Client: Which surface does my nanobody cover on the RGS domain of human mitochondrial A-kinase anchor protein 10?

Target: YLADILFCESALFYFSEYMEKEDAVNILQFWLAADNFQSQLAAKKGQYDGQEAQNDAMILYDKYFSLQATHPLGFDDVVRLEIESNICREGGPLPNCFTTPLRQAWTTMEKVFLPGFLSSNLYYKYL

Starting nanobody, numbered sequentially rather than by an antibody scheme: EVQLVESGGGLVQPGGSLRLSCAASGFTSSIKLMGWFRQAPGQEREFVALIYWSTDYSDYSDSARGRFTISRDNAKNTVYLQMNSLKPEDTGVYFCAAARGYFNRDASGYSYWGQGTQVTVSS

Computed backbone of the complex, before any changes:
């Protein structure tokens, strides 16, 4: 279901329009950015510059997690502190550093927004 | 400025019902969901229910599921909590809360809070 949409470029285009209509596109944009960061880091199989990875992860942190975040999604303090710890670890972030918030974003899109999308005119346009 | 005012609390016998209301003023399009929390004496605030403002999705704590119903009236900027089959352990101060984020079974995700309304379930 949700995987069929997020991993299909044409379906994702229409789902993104739906999420903008619902004033919730920031959840989708976070998921895409964090999943991409993790996938790119995992593809390097441990052969990456830890400081560079930390700098890249801090961009996501400042955007979505910081107490002064520009695009806050409502992550709680436990999650925010976990992400701080994962980013600032010795040697830099691991490819799983955003797993907890990625799971939360996925679950929210799947449970809260996907049903409305599947019954929407935007979904019918995709088909 | 978002302001939340709860009403409808009171004293009720076990098995009884109450309907709480939460009237929002200064409501903005940035509010994504509303929630109800409760706090018994000597305990932390406990999640009870939430409802998304733009979808039909709602969710409940295990203790509330099946007995409580959250609903909304967007024209009045009001959220309701219908509480049925009340038990003494439901006693506490019930708070309405509003969040700009999306991941909010936890109180820390809510930016705006009402002052609370007392619910007492006692024979």

Consultant: It covers a largely hydrophobic patch of helices and loops, including target L73, F75, V112 and F113, bordered by acidic D23 and D76. Every structure and binding outcome here is a computed prediction, not a measurement.

Client: Could T55Q with F103I boost affinity?

Consultant: Yes, a boost is predicted, making this the reference, our best design so far. In CDR2, Q55 keeps threonine's contact with target F113, adds V112 and hydrogen-bonds to E22. In CDR3, I103 packs less widely than phenylalanine but makes a backbone hydrogen bond with target L73. Either change could be responsible.

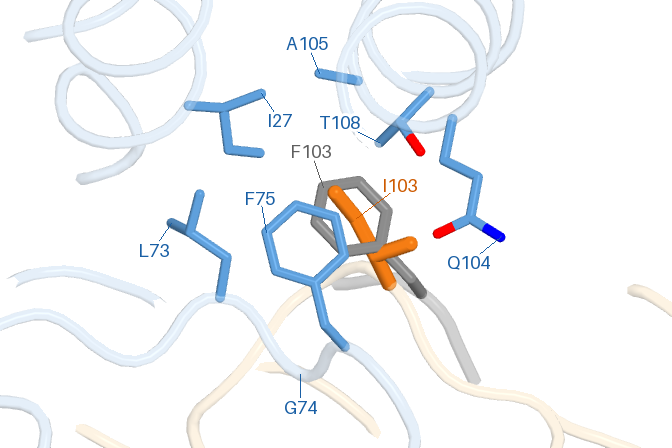
F103I near target L73, F75 and Q104, with the old side chain gray, the new one orange and target residues blue. Each close-up shows one of several predicted models, with close polar atoms joined by dashes; some don't hold up in repeat predictions, and the text doesn't count them.

Client: Does Q55T with N104S weaken the interaction?

Consultant: Yes, severely in the prediction, so the reference stays. There, binder Q55 bonds to target E22 and binder N104 rests on target G74. The variant cannot be placed reliably, so its contacts offer no explanation.

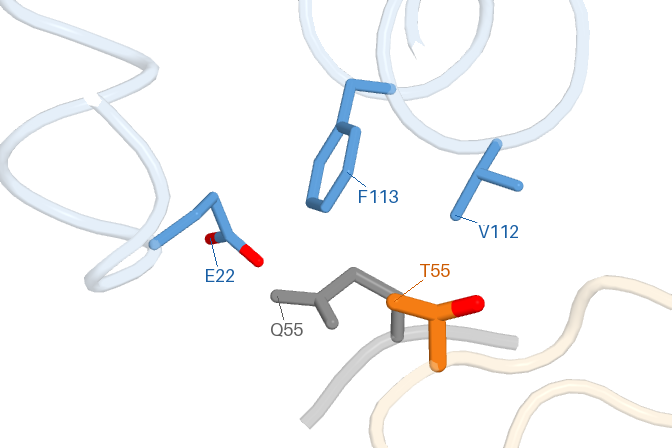
Q55T beside target E22, V112 and F113.

Client: How would you characterise the impact of Q55I with G101W on the bound state?

Consultant: It is predicted to be greatly destabilised, and both are dropped. Again, no trustworthy arrangement emerges. Isoleucine cannot reproduce glutamine's bond to target E22, and tryptophan might crowd target L73 and G74, which glycine only grazes, but both ideas are inferences.

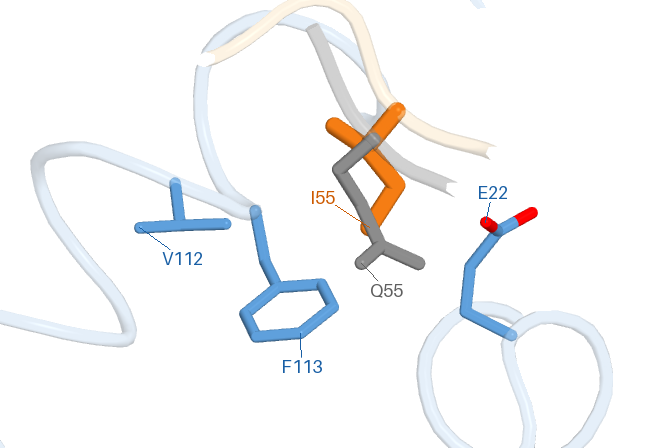
Q55I beside target E22, V112 and F113.

Client: I'm considering ordering N104G with D106S. Does it bind better or worse than the reference?

Consultant: Better, by prediction; it becomes the reference. Glycine gives up the contact with target G74, but serine adds a hydrogen bond to target D76, and binder S108 gains one to target D77's backbone. Removing a negative charge beside D76 plausibly helps, though the changes are not tested separately.

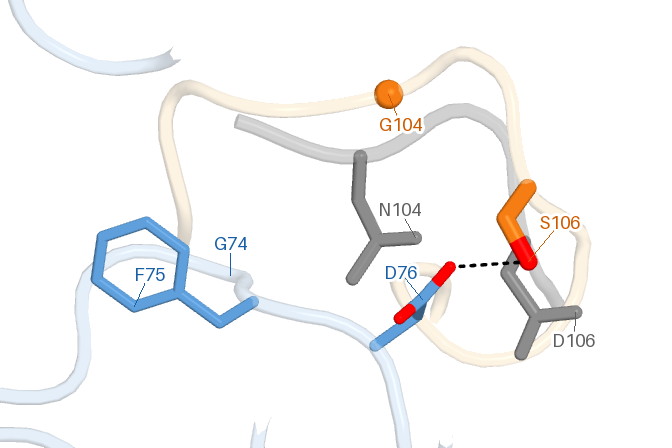
D106S and N104G near target G74, F75 and D76.

Client: Tell me whether S108D affects binding.

Consultant: It doesn't appear to in the model, so the reference stands. Aspartate keeps serine's bond to target D77's backbone and adds packing there, but brings like charges together, while binder S106 loses its bond to target D76. These effects may cancel.

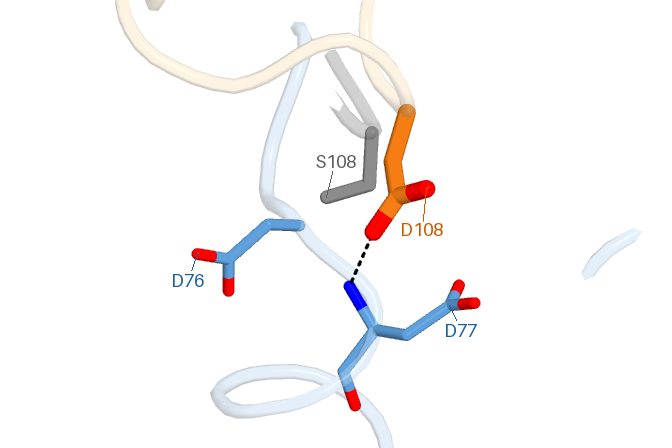
S108D beside target D76 and D77.

Client: True or false: I31L, Q55P and G109T together would outperform the reference.

Consultant: False; they are expected to underperform slightly and are not kept. In CDR1, neither residue at 31 makes steady contact. Proline retains packing against target V112 and F113 but loses the E22 bond, which binder S54 picks up. Threonine settles against target G74 and D76, while binder S106 and S108 lose hydrogen bonds. The gains may not quite cover the losses.

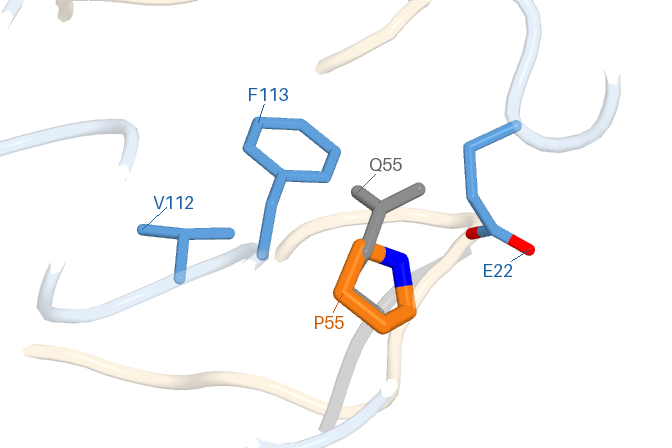
Q55P beside target E22, V112 and F113.

Client: Could S108G strengthen binding?

Consultant: No, predicted binding stays level, and the reference is unchanged. Glycine gives up serine's contacts with target D76 and D77, suggesting they contribute little.

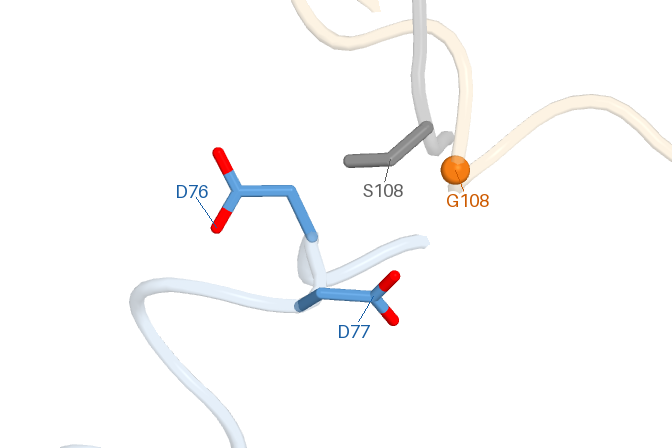
S108G beside target D76 and D77.

Client: Does A99K weaken the interaction?

Consultant: No, the modelled interaction tightens, giving a new reference. Alanine in CDR3 makes no lasting contact, whereas lysine reaches target G74 and hydrogen-bonds to its backbone. A long hydrogen-bond donor probably suits that loop. Binder Y102 also gains a bond to target E22's backbone, and binder I103 takes over its packing against target L73.

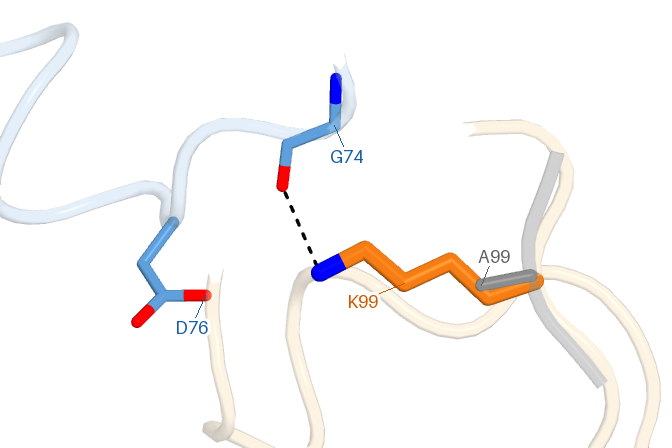
A99K near target G74 and D76.

Client: What do Q55N and Y102M do to the bound state?

Consultant: They strongly destabilise it in the model, so neither is kept. The shorter asparagine trades glutamine's E22 bond and packing for a bond to target V112's backbone. Methionine, lacking tyrosine's ring and hydroxyl, loses target I27 and the bonds to the E22 and D23 backbones. Binder S106 also loses contacts with target D76. Either change could account for the drop.

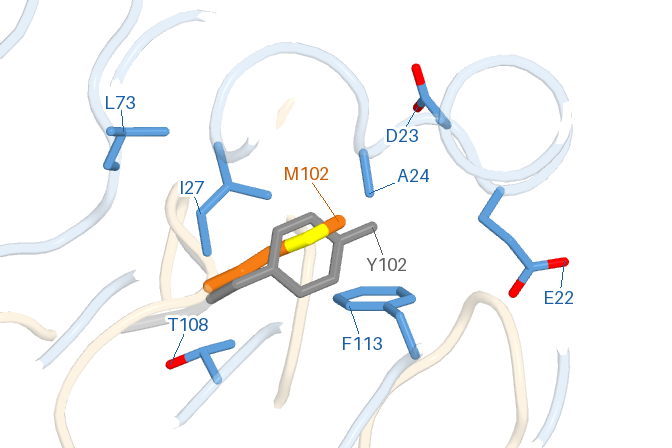
Y102M among target E22, D23, A24, I27 and F113.

Client: If I order Y52W, S54R and I103Y together, is binding better or worse?

Consultant: Far worse, by prediction; the reference stays. On the target, tryptophan extends from V112 to T108 and F113, arginine reaches K21 and D23, and tyrosine bonds to T108 but loses isoleucine's contacts with Q104 and A105. Meanwhile, binder Y57 comes off target K111 and V112. The added bulk may disturb the existing fit.

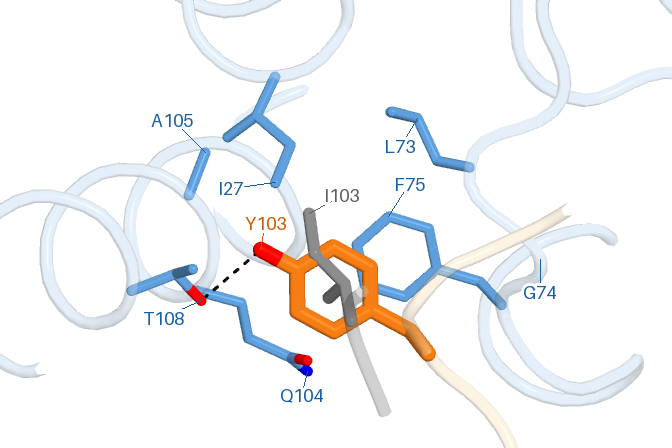
I103Y among target L73, F75, Q104, A105 and T108.

Client: Tell me whether I103N alters binding.

Consultant: It isn't predicted to, and isoleucine stays. Asparagine exchanges broad packing and the backbone bond with target L73 for a hydrogen bond to target T108. Binder Y102 shifts its bonding from target E22 and D23 to N26. New polar contacts may compensate for the lost packing.

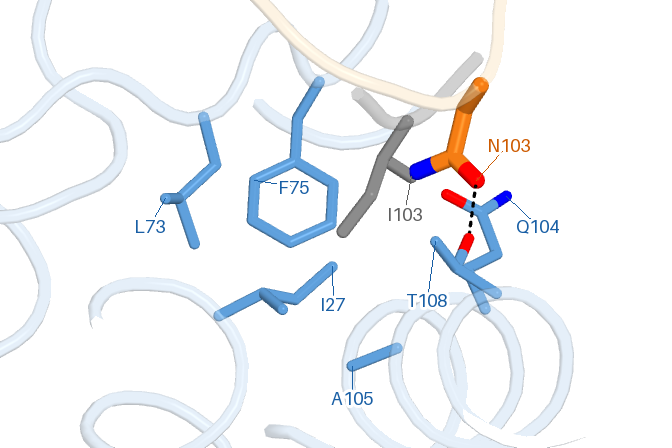
I103N among target L73, F75 and T108.

Client: True or false: S108K would beat the reference.

Consultant: False, they are expected to tie, so it is not adopted. Serine now only brushes target D76 and D77, and lysine merely skims D77. An opposite charge nearby apparently achieves little without a salt bridge.

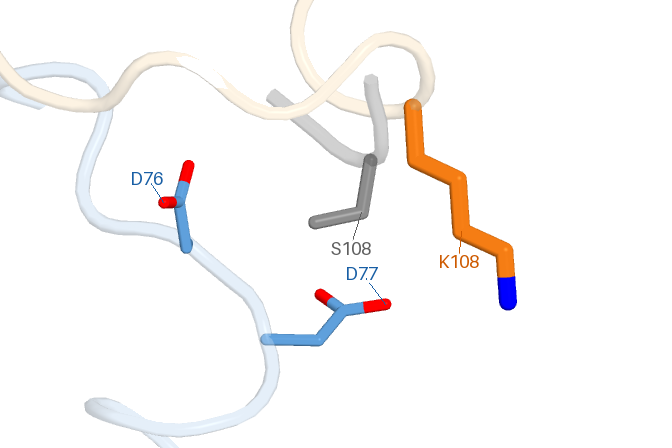
S108K beside target D76 and D77.

Client: Could S106K raise affinity?

Consultant: No, computed binding stays level, and serine remains. Lysine keeps the backbone bond and packing with target D76 but loses serine's side-chain bond. Binder S108 gains a bond to target D77, perhaps offsetting that.

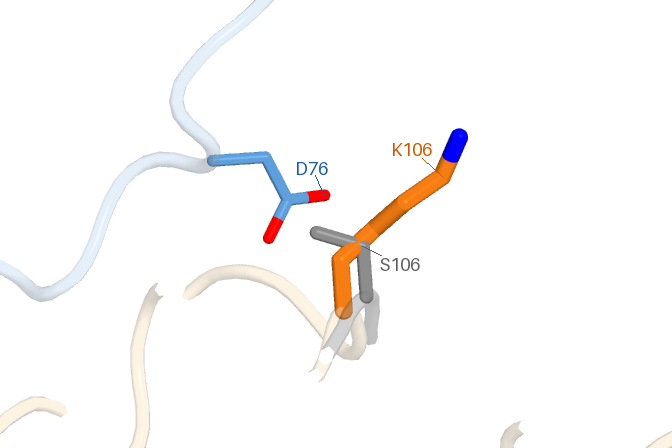
S106K beside target D76.

Client: Do G101L, A107D and S108D weaken the interaction?

Consultant: No, it is predicted to tighten, and all are kept. Leucine lies against target P72, L73 and G74, where glycine hardly reaches. Binder 107 still makes no steady contact, while D108 bonds to target D77's backbone despite the nearby like charges. Binder Y102 loses its bonds to target D23 and L73. Leucine's packing is a plausible contributor, since S108D alone ties in an earlier trial, but nothing isolates it.

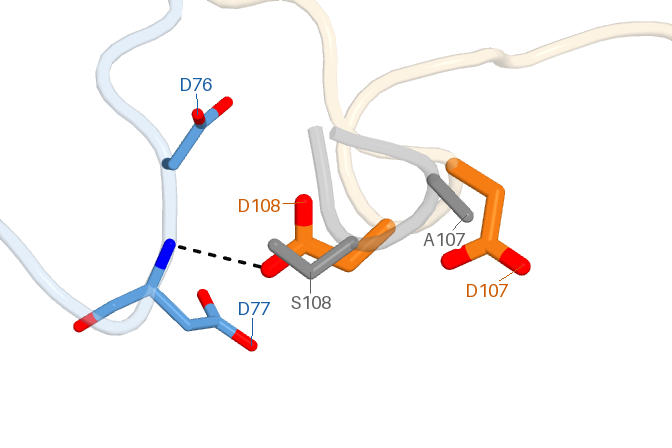
S108D and A107D near target D76 and D77.

Client: Which design is best overall?

Consultant: That one, predicted to bind far better than the start. It carries T55Q, A99K, G101L, F103I, N104G, D106S, A107D and S108D.

Final sequence: EVQLVESGGGLVQPGGSLRLSCAASGFTSSIKLMGWFRQAPGQEREFVALIYWSQDYSDYSDSARGRFTISRDNAKNTVYLQMNSLKPEDTGVYFCAAKRLYIGRSDDGYSYWGQGTQVTVSS

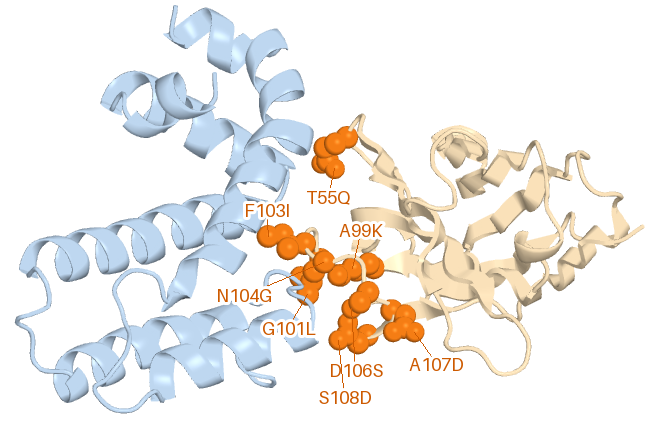
The final complex, with the target pale blue, the binder pale orange and side chains differing from the start as orange spheres.

Client: So what does this target want from a binder?

Consultant: The predictions favor a CDR3 that follows the target's P72 to D77 loop: a long donor at 99, the only gain isolated, alongside leucine at 101 and a non-acidic residue at 106. Binder Y102 supplies aromatic packing and a hydroxyl, while 103 accepts isoleucine or asparagine. In CDR2, glutamine at 55 spans target E22, V112 and F113, with binder Y52 and Y57 also covering V112. Binder K32 pairs with target D23.

Binder 108 is tolerant, and lysine there or at 106 brings no predicted gain. Avoid replacing Q55 and Y102 together or enlarging 52, 54 and 103 at once. Be wary of any Q55 replacement: each fares worse, though always alongside other changes.